# Side-chain swaps in a minibinder against a DUF3786 domain-containing protein

The target is a DUF3786 domain-containing protein from unclassified Euryarchaeota.

Target sequence: MGEDRWLAGAFEKVKEALSHRDVSTIASGSGGALEDGSIRLRVLNRIALISTEGWSVVWQDGGEPDPDMKVVLLHYLLGAPGRLDGTLISYRDVEGGSLYYSVFHQRAIAPMVNMFENDPAALDRSAIALGGARVQRGDMSFDFLFFPFLLVNISFWKGDEEVPTTGNILFDASAARALRAEDLAHLSGDFVRYLRRGKM

Starting binder sequence: MKLKDLTYVQKEIVKIFAWGRSPKQAFEIINPYLEEEGMSKVPLEEVERVDKLYEEELKGKTSSEVREILKSL

Backbone model:
């Protein structure tokens, strides 16, 4: 499994770092709410509950995120971006993004464009079901608050006989303050899986 | 090979390993990147040499820790 090295020790390291931080500051910087020793954080159309005593992560409505999403969420908390910047950046603009772009493209861009090409109506329904807000960009586009201070935009341009269909995933610049290229590649791959299923 | 002697390209390969990629995957990631940057591609054997160093010297470190080590070199 290609992610074994990335996950090795990742939970323990990020949990240790979080344990040295002020919990109230983590909550406010993430856009979450501190309640009874847990942070409540919106993640797309679900609520994550994060214990501040052990940094365990569960969904409020049952179950828990996949291990890579838990690590991304904890890195986001540690990053505590504090606000959205209001400016979109590309994956390549993030540290390590040019180096790792082929993985991001293969995991997220390519399959997402394929979904639009094959069944744009189904993709539209999935985007709405995940809490996407329609925006004017290309032929179809949505903004998502993946986390309260991490916005993801997806946009599509329908091709024709001479020009292929294209699409992109962009991030609010706050993503570069909170997360790194590997985090965003995991997040984006998971996000595209959610779009395919129509749910988290 | 020693960490202090890593070339620019070898450091980039180390970053890919810190992201959890196998040597074959790292080979497939690094070469399109190098081509885009106008640099010479590397053979799989070179990537495997860097992997051996990674496993000996950097095993168990997070990607953030590896980046800080590389910056200090």

All structures here are predictions, and each binding outcome is computed from the modelled interface rather than measured.

## Design 1

Swapping the binder's glutamate 12 to glutamine and tryptophan 19 to phenylalanine gives a design that is predicted to bind worse than the start, which remains the parent sequence. Both positions lie in helix 1, and Gln12 rests against target Leu99 just as the glutamate does.

Trp19 covers target Gly96, Leu99, Tyr100 and Glu182, and hydrogen bonds to the last of these. Phenylalanine, smaller and without a ring nitrogen, reaches only Tyr100 and Glu182 and cannot make that bond. Binder Arg21 also loses its salt bridge to target Glu3, and binder Tyr54 leaves target Arg5. These losses may explain the result, but the two swaps cannot be judged separately.

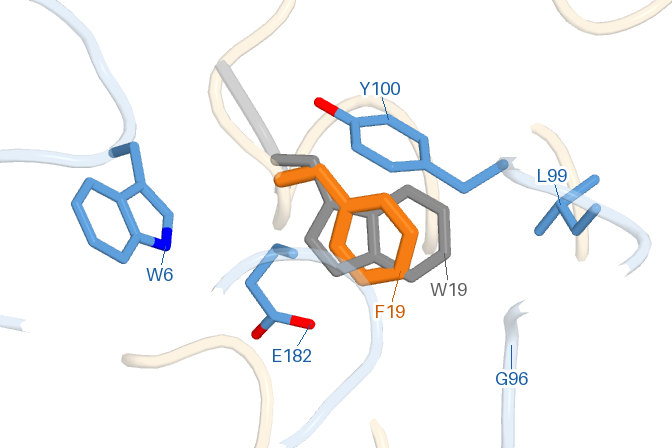
Tryptophan 19 to phenylalanine, with the old side chain in gray, the new one in orange, and target Trp6, Gly96, Leu99, Tyr100 and Glu182 in blue. These views use one predicted model apiece and draw its polar contacts as dashes; the discussion ignores those that don't recur across predictions.

## Design 2

With serine 22 changed to glycine and glutamate 35 to lysine, the binder is predicted to bind worse, and neither swap is kept. Position 22 is in the loop after helix 1 and position 35 is in helix 2, and neither holds a consistent contact with the target before or after. The hydrogen bond from binder Trp19 to target Glu182 disappears, though the contacts do not show why.

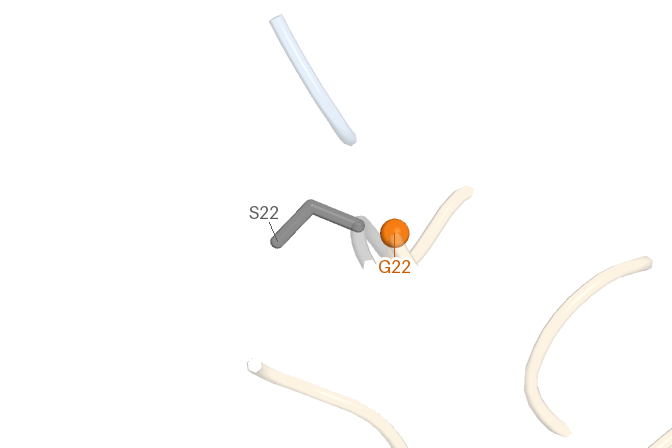
Serine 22 to glycine, with no target residue near enough to draw.

## Design 3

This design takes glutamine 25 to glutamate and glutamate 55 to leucine, and it is predicted to bind far worse. In the parent sequence, Gln25 in helix 2 only grazes target Gly2, while Glu55 in helix 3 forms a salt bridge with target Arg5. The variant cannot be placed reliably on the target. Leucine cannot pair with an arginine, and a new acid near target Glu3 could be repelled, so either swap may contribute. Both are dropped.

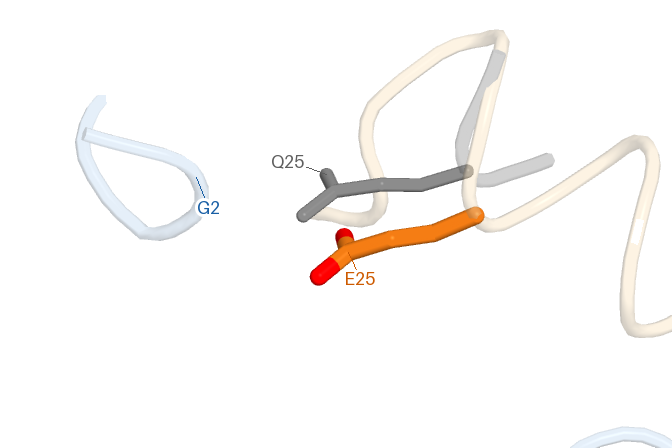
Glutamine 25 to glutamate beside target Gly2, with the variant laid onto the earlier design's pose.

## Design 4

Tryptophan 19 to phenylalanine returns alongside proline 32 to alanine, and the pair is predicted to bind better. This becomes the parent sequence. As in design 1, Phe19 keeps target Tyr100 and Glu182 but gives up the hydrogen bond, and the binder again loses the Arg21 salt bridge and the Tyr54 contact.

This time, however, Ala32 lightly touches target Ser102, and binder Ile29 gains a contact with target Tyr100. Proline lacks the backbone NH that a helix uses, so replacing it may let helix 2 settle against the target. Since Phe19 appears with opposite outcomes, the accompanying swap seems to matter, although Ala32 is not tested alone.

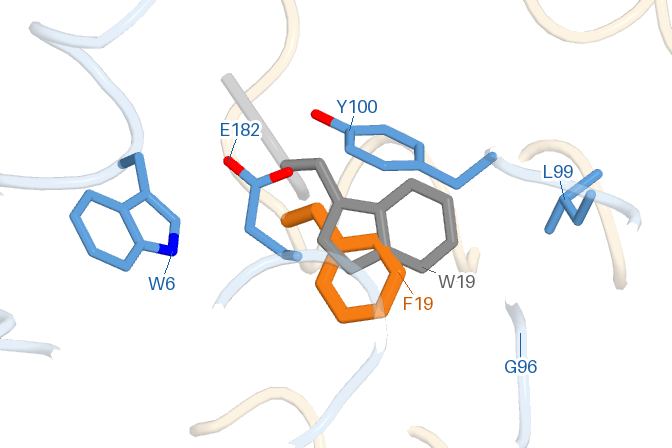
Tryptophan 19 to phenylalanine among target Trp6, Gly96, Leu99, Tyr100 and Glu182.

## Design 5

Changing glutamate 12 to aspartate and tyrosine 33 to asparagine yields a binder that is predicted to bind far worse, so the parent sequence stands. There, Glu12 and Tyr33 meet target Leu99 from helices 1 and 2, and the tyrosine also lies against target Ser98. No dependable binding mode emerges for the variant. Both replacements are short and polar, and they probably offer too little nonpolar surface to cover the leucine.

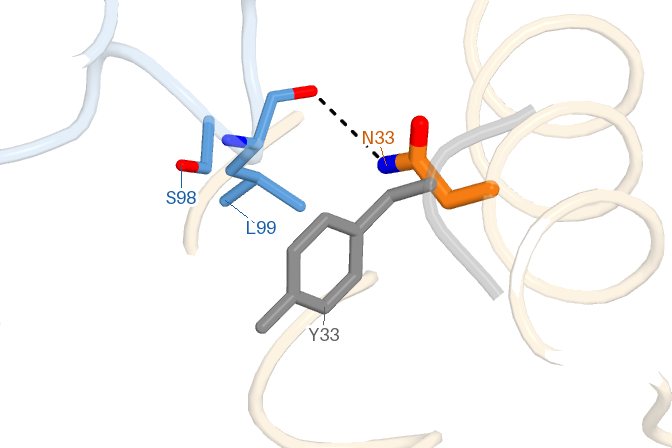
Tyrosine 33 to asparagine next to target Ser98 and Leu99.

## Design 6

Here lysine 15 goes to glutamine and serine 22 to glycine, and the design is predicted to bind far better. Both swaps join the parent sequence. Gln15 in helix 1 leans on target Leu99 as the lysine does, so the visible change is in the loop.

Where Ser22 merely brushes target Arg5, Gly22 makes a main-chain hydrogen bond with the backbone of target Glu3. Binder Gly20 now pairs with the backbone of target Arg5 and Trp6, and binder Lys24 adds a backbone hydrogen bond to target Glu3. Glycine allows backbone angles that other residues resist, which may let the loop lie along the target's N-terminal stretch. The same glycine makes no such bonds in design 2, so any benefit apparently depends on the surrounding sequence, and Gln15 may share the credit.

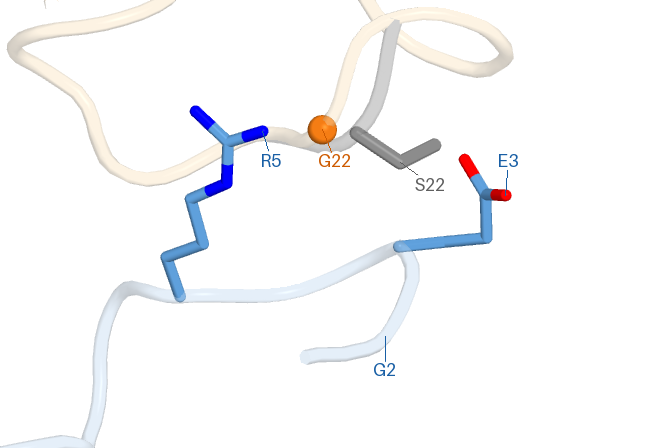
Serine 22 to glycine alongside target Gly2, Glu3 and Arg5.

## Design 7

A binder with alanine 18 swapped to glycine and glycine 20 to alanine is predicted to bind far worse and is set aside. Ala20 loses the backbone bonds that Gly20 makes with target Arg5 and Trp6, and the binder shifts. Its Gly22 lets go of target Glu3, and its Arg21 leaves target Tyr100.

Position 18, previously just touching target Glu182, now bonds to the backbone of target Trp6. Binder Gln15, Phe17 and Phe19 also find new contacts, but these evidently do not compensate. The exact placement of glycine seems to matter to the loop's shape.

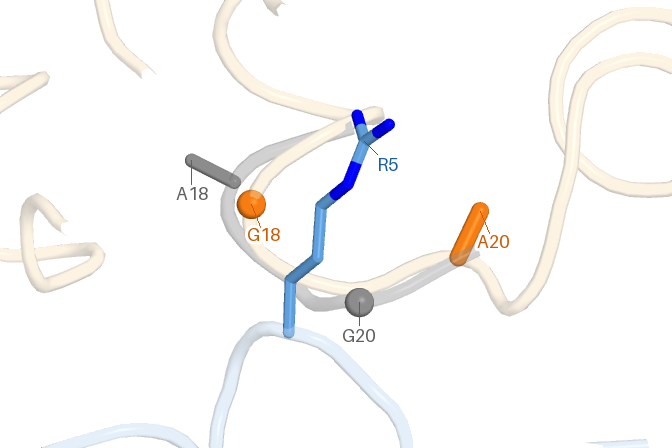
Glycine 20 to alanine and alanine 18 to glycine near target Arg5, with the old binder laid onto the new pose.

## Design 8

Glutamate 12 to tyrosine, combined with lysine 24 to arginine, is predicted to bind far worse. Tyr12 still sits against target Leu99, but Arg24 in helix 2 loses the lysine's hold on target Glu3 despite carrying the same charge. The binder moves, and the backbone bonds from its Gly20 and Gly22 are gone. Either larger side chain could be pushing the loop out of register, and neither is carried forward.

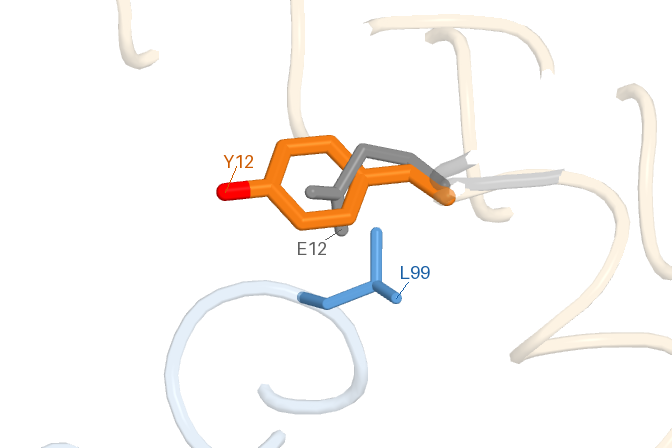
Glutamate 12 to tyrosine beside target Leu99.

## Design 9

When glutamate 12 changes to methionine and isoleucine 16 to proline, the design is predicted to bind far worse. Both original residues contact target Leu99, whereas the variant has no well-defined position on the target. Proline is the likelier cause, since it removes a branched hydrophobic side chain and may kink helix 1, but the methionine cannot be cleared. The parent sequence is unchanged.

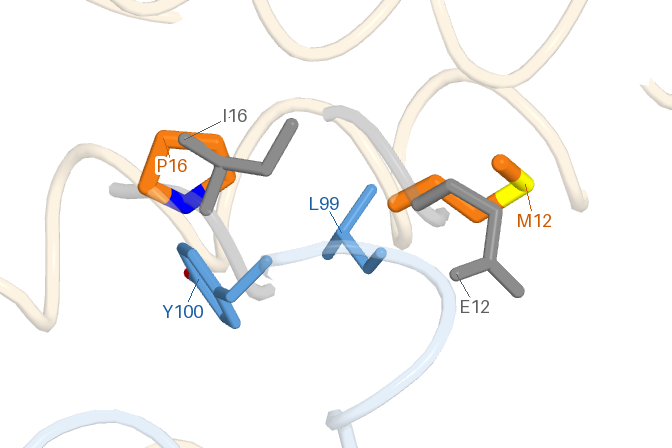
Isoleucine 16 to proline and glutamate 12 to methionine, with target Leu99 and Tyr100.

## Design 10

Swapping glutamine 25 to glutamate and isoleucine 29 to leucine produces a binder that is predicted to bind far worse, and it is discarded. In the parent sequence, Gln25 now lies against target Glu3, and Ile29 fits against target Tyr100 and Val103. As in design 3, the variant carrying Glu25 cannot be placed with confidence, which is consistent with repulsion between the two acids. Leucine's different branching may also spoil the fit of helix 2.

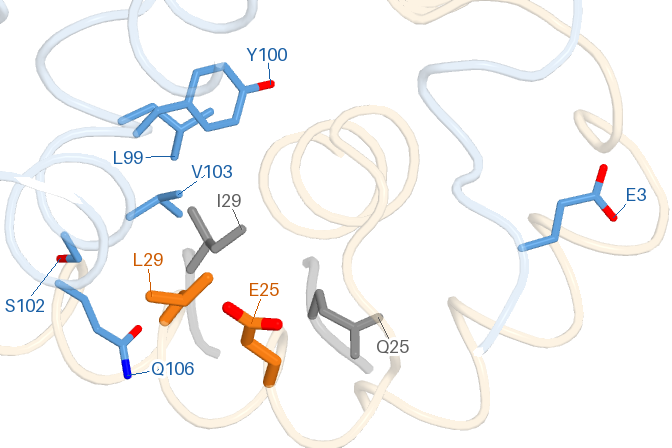
Isoleucine 29 to leucine and glutamine 25 to glutamate, with target residues including Glu3, Tyr100 and Val103.

## Design 11

This design pairs arginine 21 to lysine with serine 64 to asparagine and is predicted to bind far worse. Arg21 both rests on target Tyr100 and hydrogen bonds to it, despite the like charge of target Arg107 nearby. Lys21 touches target Tyr100 and Val103 and makes a backbone hydrogen bond to target Arg5, but the bond to the tyrosine is lost, as is the backbone pairing of binder Gly20 and Gly22.

In helix 4, Asn64 turns a glancing contact with target Arg180 into a hydrogen bond, and binder Glu65 gains a salt bridge to target Lys13. Those gains appear to count for less than the loop's losses. Neither swap is kept.

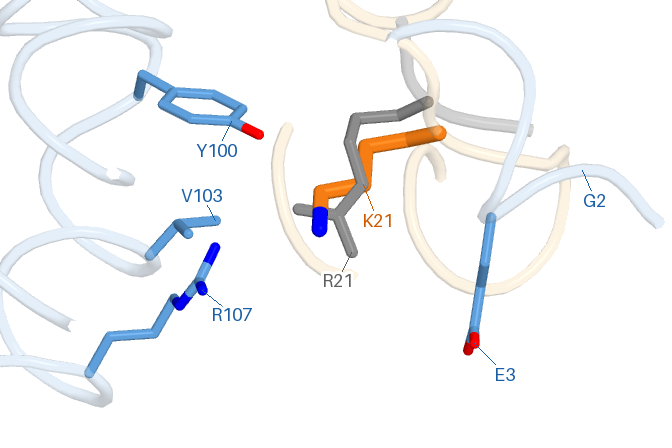
Arginine 21 to lysine among target Gly2, Glu3, Tyr100, Val103 and Arg107.

## Design 12

With isoleucine 16 swapped to leucine and tyrosine 33 to aspartate, the binder is predicted to bind far worse, and the parent sequence stays. Both positions normally help enclose target Leu99, and the variant's placement is too uncertain to read contacts from. Aspartate puts a small charged group where an aromatic ring covers target Ser98 and Leu99. That is plausibly the larger disturbance, although Leu16 may add to it.

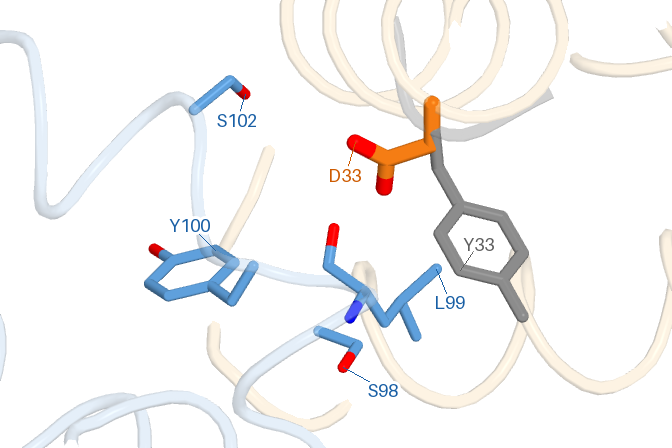
Tyrosine 33 to aspartate near target Ser98, Leu99, Tyr100 and Ser102, with the variant laid onto the earlier design's pose.

## Design 13

Phenylalanine 17 to methionine, together with arginine 21 to alanine, is predicted to bind far worse and is not retained. Position 17 only skims target Arg5 with either side chain. Ala21 makes a backbone hydrogen bond to that arginine but no longer reaches target Tyr100. Binder Lys24 also releases target Glu3, and binder Lys71 loses its salt bridge to target Glu95, while binder Phe19 picks up target Gly96. The contacts point more toward the missing arginine than toward the methionine.

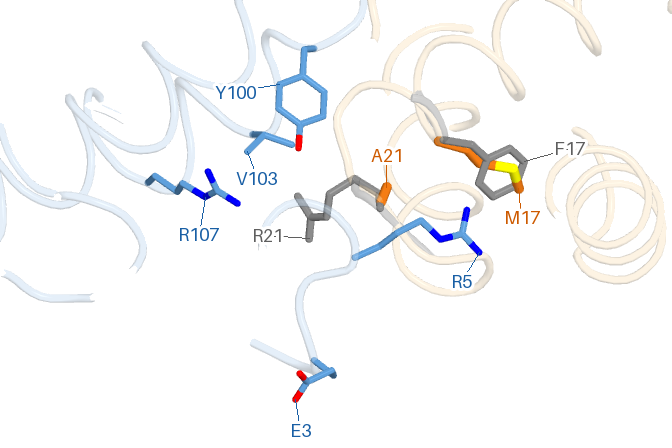
Arginine 21 to alanine and phenylalanine 17 to methionine, with target Glu3, Arg5, Tyr100, Val103 and Arg107.

## Design 14

Taking lysine 24 to asparagine and tyrosine 33 to alanine gives a design that is predicted to bind far worse. It finds no convincing seat on the target. The swaps probably weaken two regions at once, the lysine's contact with target Glu3 and the ring's cover over target Ser98 and Leu99. Both are left behind.

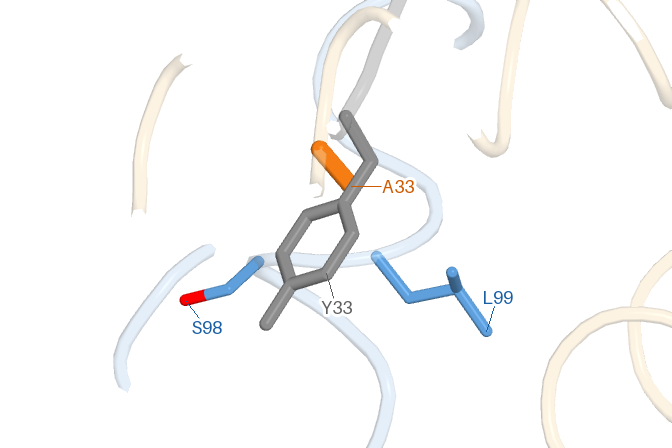
Tyrosine 33 to alanine beside target Ser98 and Leu99.

## Design 15

After swaps of arginine 21 to histidine and lysine 24 to tyrosine, the binder is predicted to bind far worse, so the parent sequence holds. His21 preserves both the packing and the hydrogen bond with target Tyr100, but Tyr24 loses target Glu3 and finds no stable partner. Binder Ile29 comes off target Tyr100, and the hydrogen bond to target Arg180 passes from binder Ser63 to Ser64. A bond from position 21 to the target's tyrosine is apparently not enough by itself.

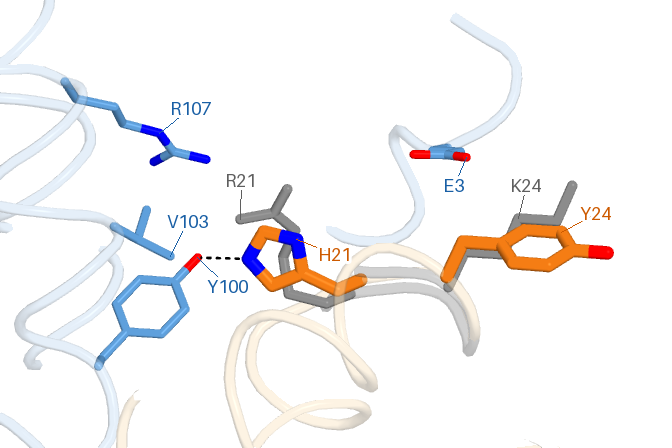
Arginine 21 to histidine and lysine 24 to tyrosine, with target Glu3, Tyr100, Val103 and Arg107.

## Design 16

Glutamate 12 to isoleucine plus alanine 32 to asparagine is predicted to bind far worse, and neither swap is adopted. In the parent sequence, Glu12 contacts target Leu99 and Ala32 just reaches target Ser102, while the variant gives no trustworthy complex. Those modest contacts do not readily explain so large a drop. Both new residues favor helices less than the ones they replace, which may play a part.

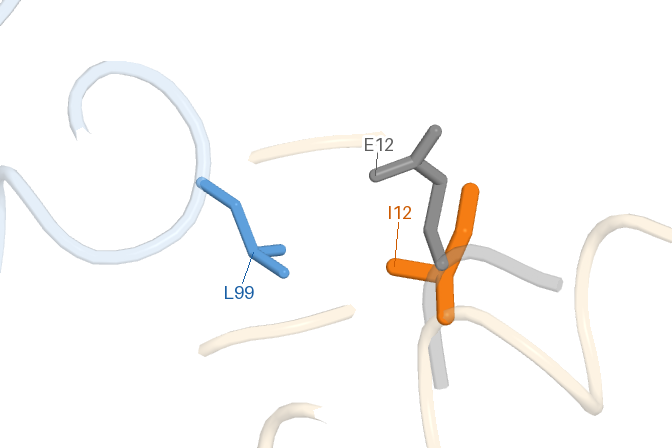
Glutamate 12 to isoleucine next to target Leu99.

## What this target wants from a binder

The best sequence overall is design 6, which is predicted to bind far better than the start and has a confidently modelled interface. It carries lysine 15 to glutamine, tryptophan 19 to phenylalanine, serine 22 to glycine and proline 32 to alanine.

Final binder sequence: MKLKDLTYVQKEIVQIFAFGRGPKQAFEIINAYLEEEGMSKVPLEEVERVDKLYEEELKGKTSSEVREILKSL

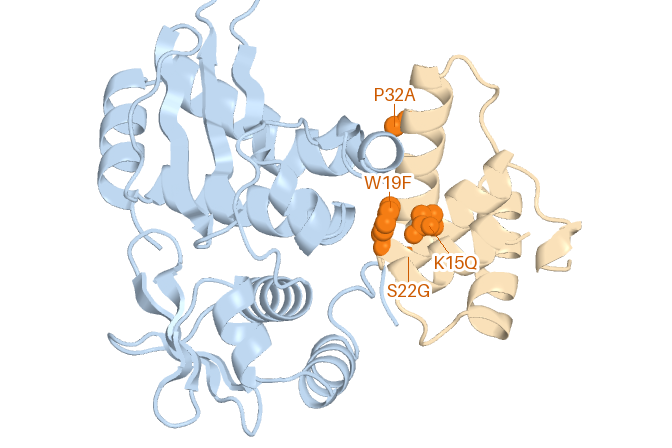
The whole final complex, with the target in pale blue, the binder in pale orange and the side chains that differ from the start as orange spheres.

The predictions favor a binder that surrounds target Leu99 and Tyr100 with two helices. Binder Glu12 and Gln15 supply long polar side chains that lie against the leucine, Ile16 and Ile29 supply branched hydrophobic ones, and Phe19 and Tyr33 supply aromatic rings. Alanine at position 32 appears to suit helix 2.

They also favor a loop that pairs with the backbone of target Glu3, Arg5 and Trp6. In the binder, that means glycines at 20 and 22, an arginine at 21 reaching target Tyr100, and a lysine at 24 and a neutral glutamine at 25 against target Glu3. Complementary charges complete the modelled interface: binder Glu36 meets target Arg92, binder Asp51 and Glu55 meet target Arg5, and binder Arg67 and Lys71 meet target Glu95.

Because the swaps come in pairs, warnings about single positions are inferences. With that caution, the predictions argue against a small residue at binder position 33, an acid at 25, proline at 16, or replacing Gly20, Arg21 or Lys24, even with something similar. They favor keeping the loop's backbone pairing and the cover over target Leu99 ahead of gaining contacts elsewhere.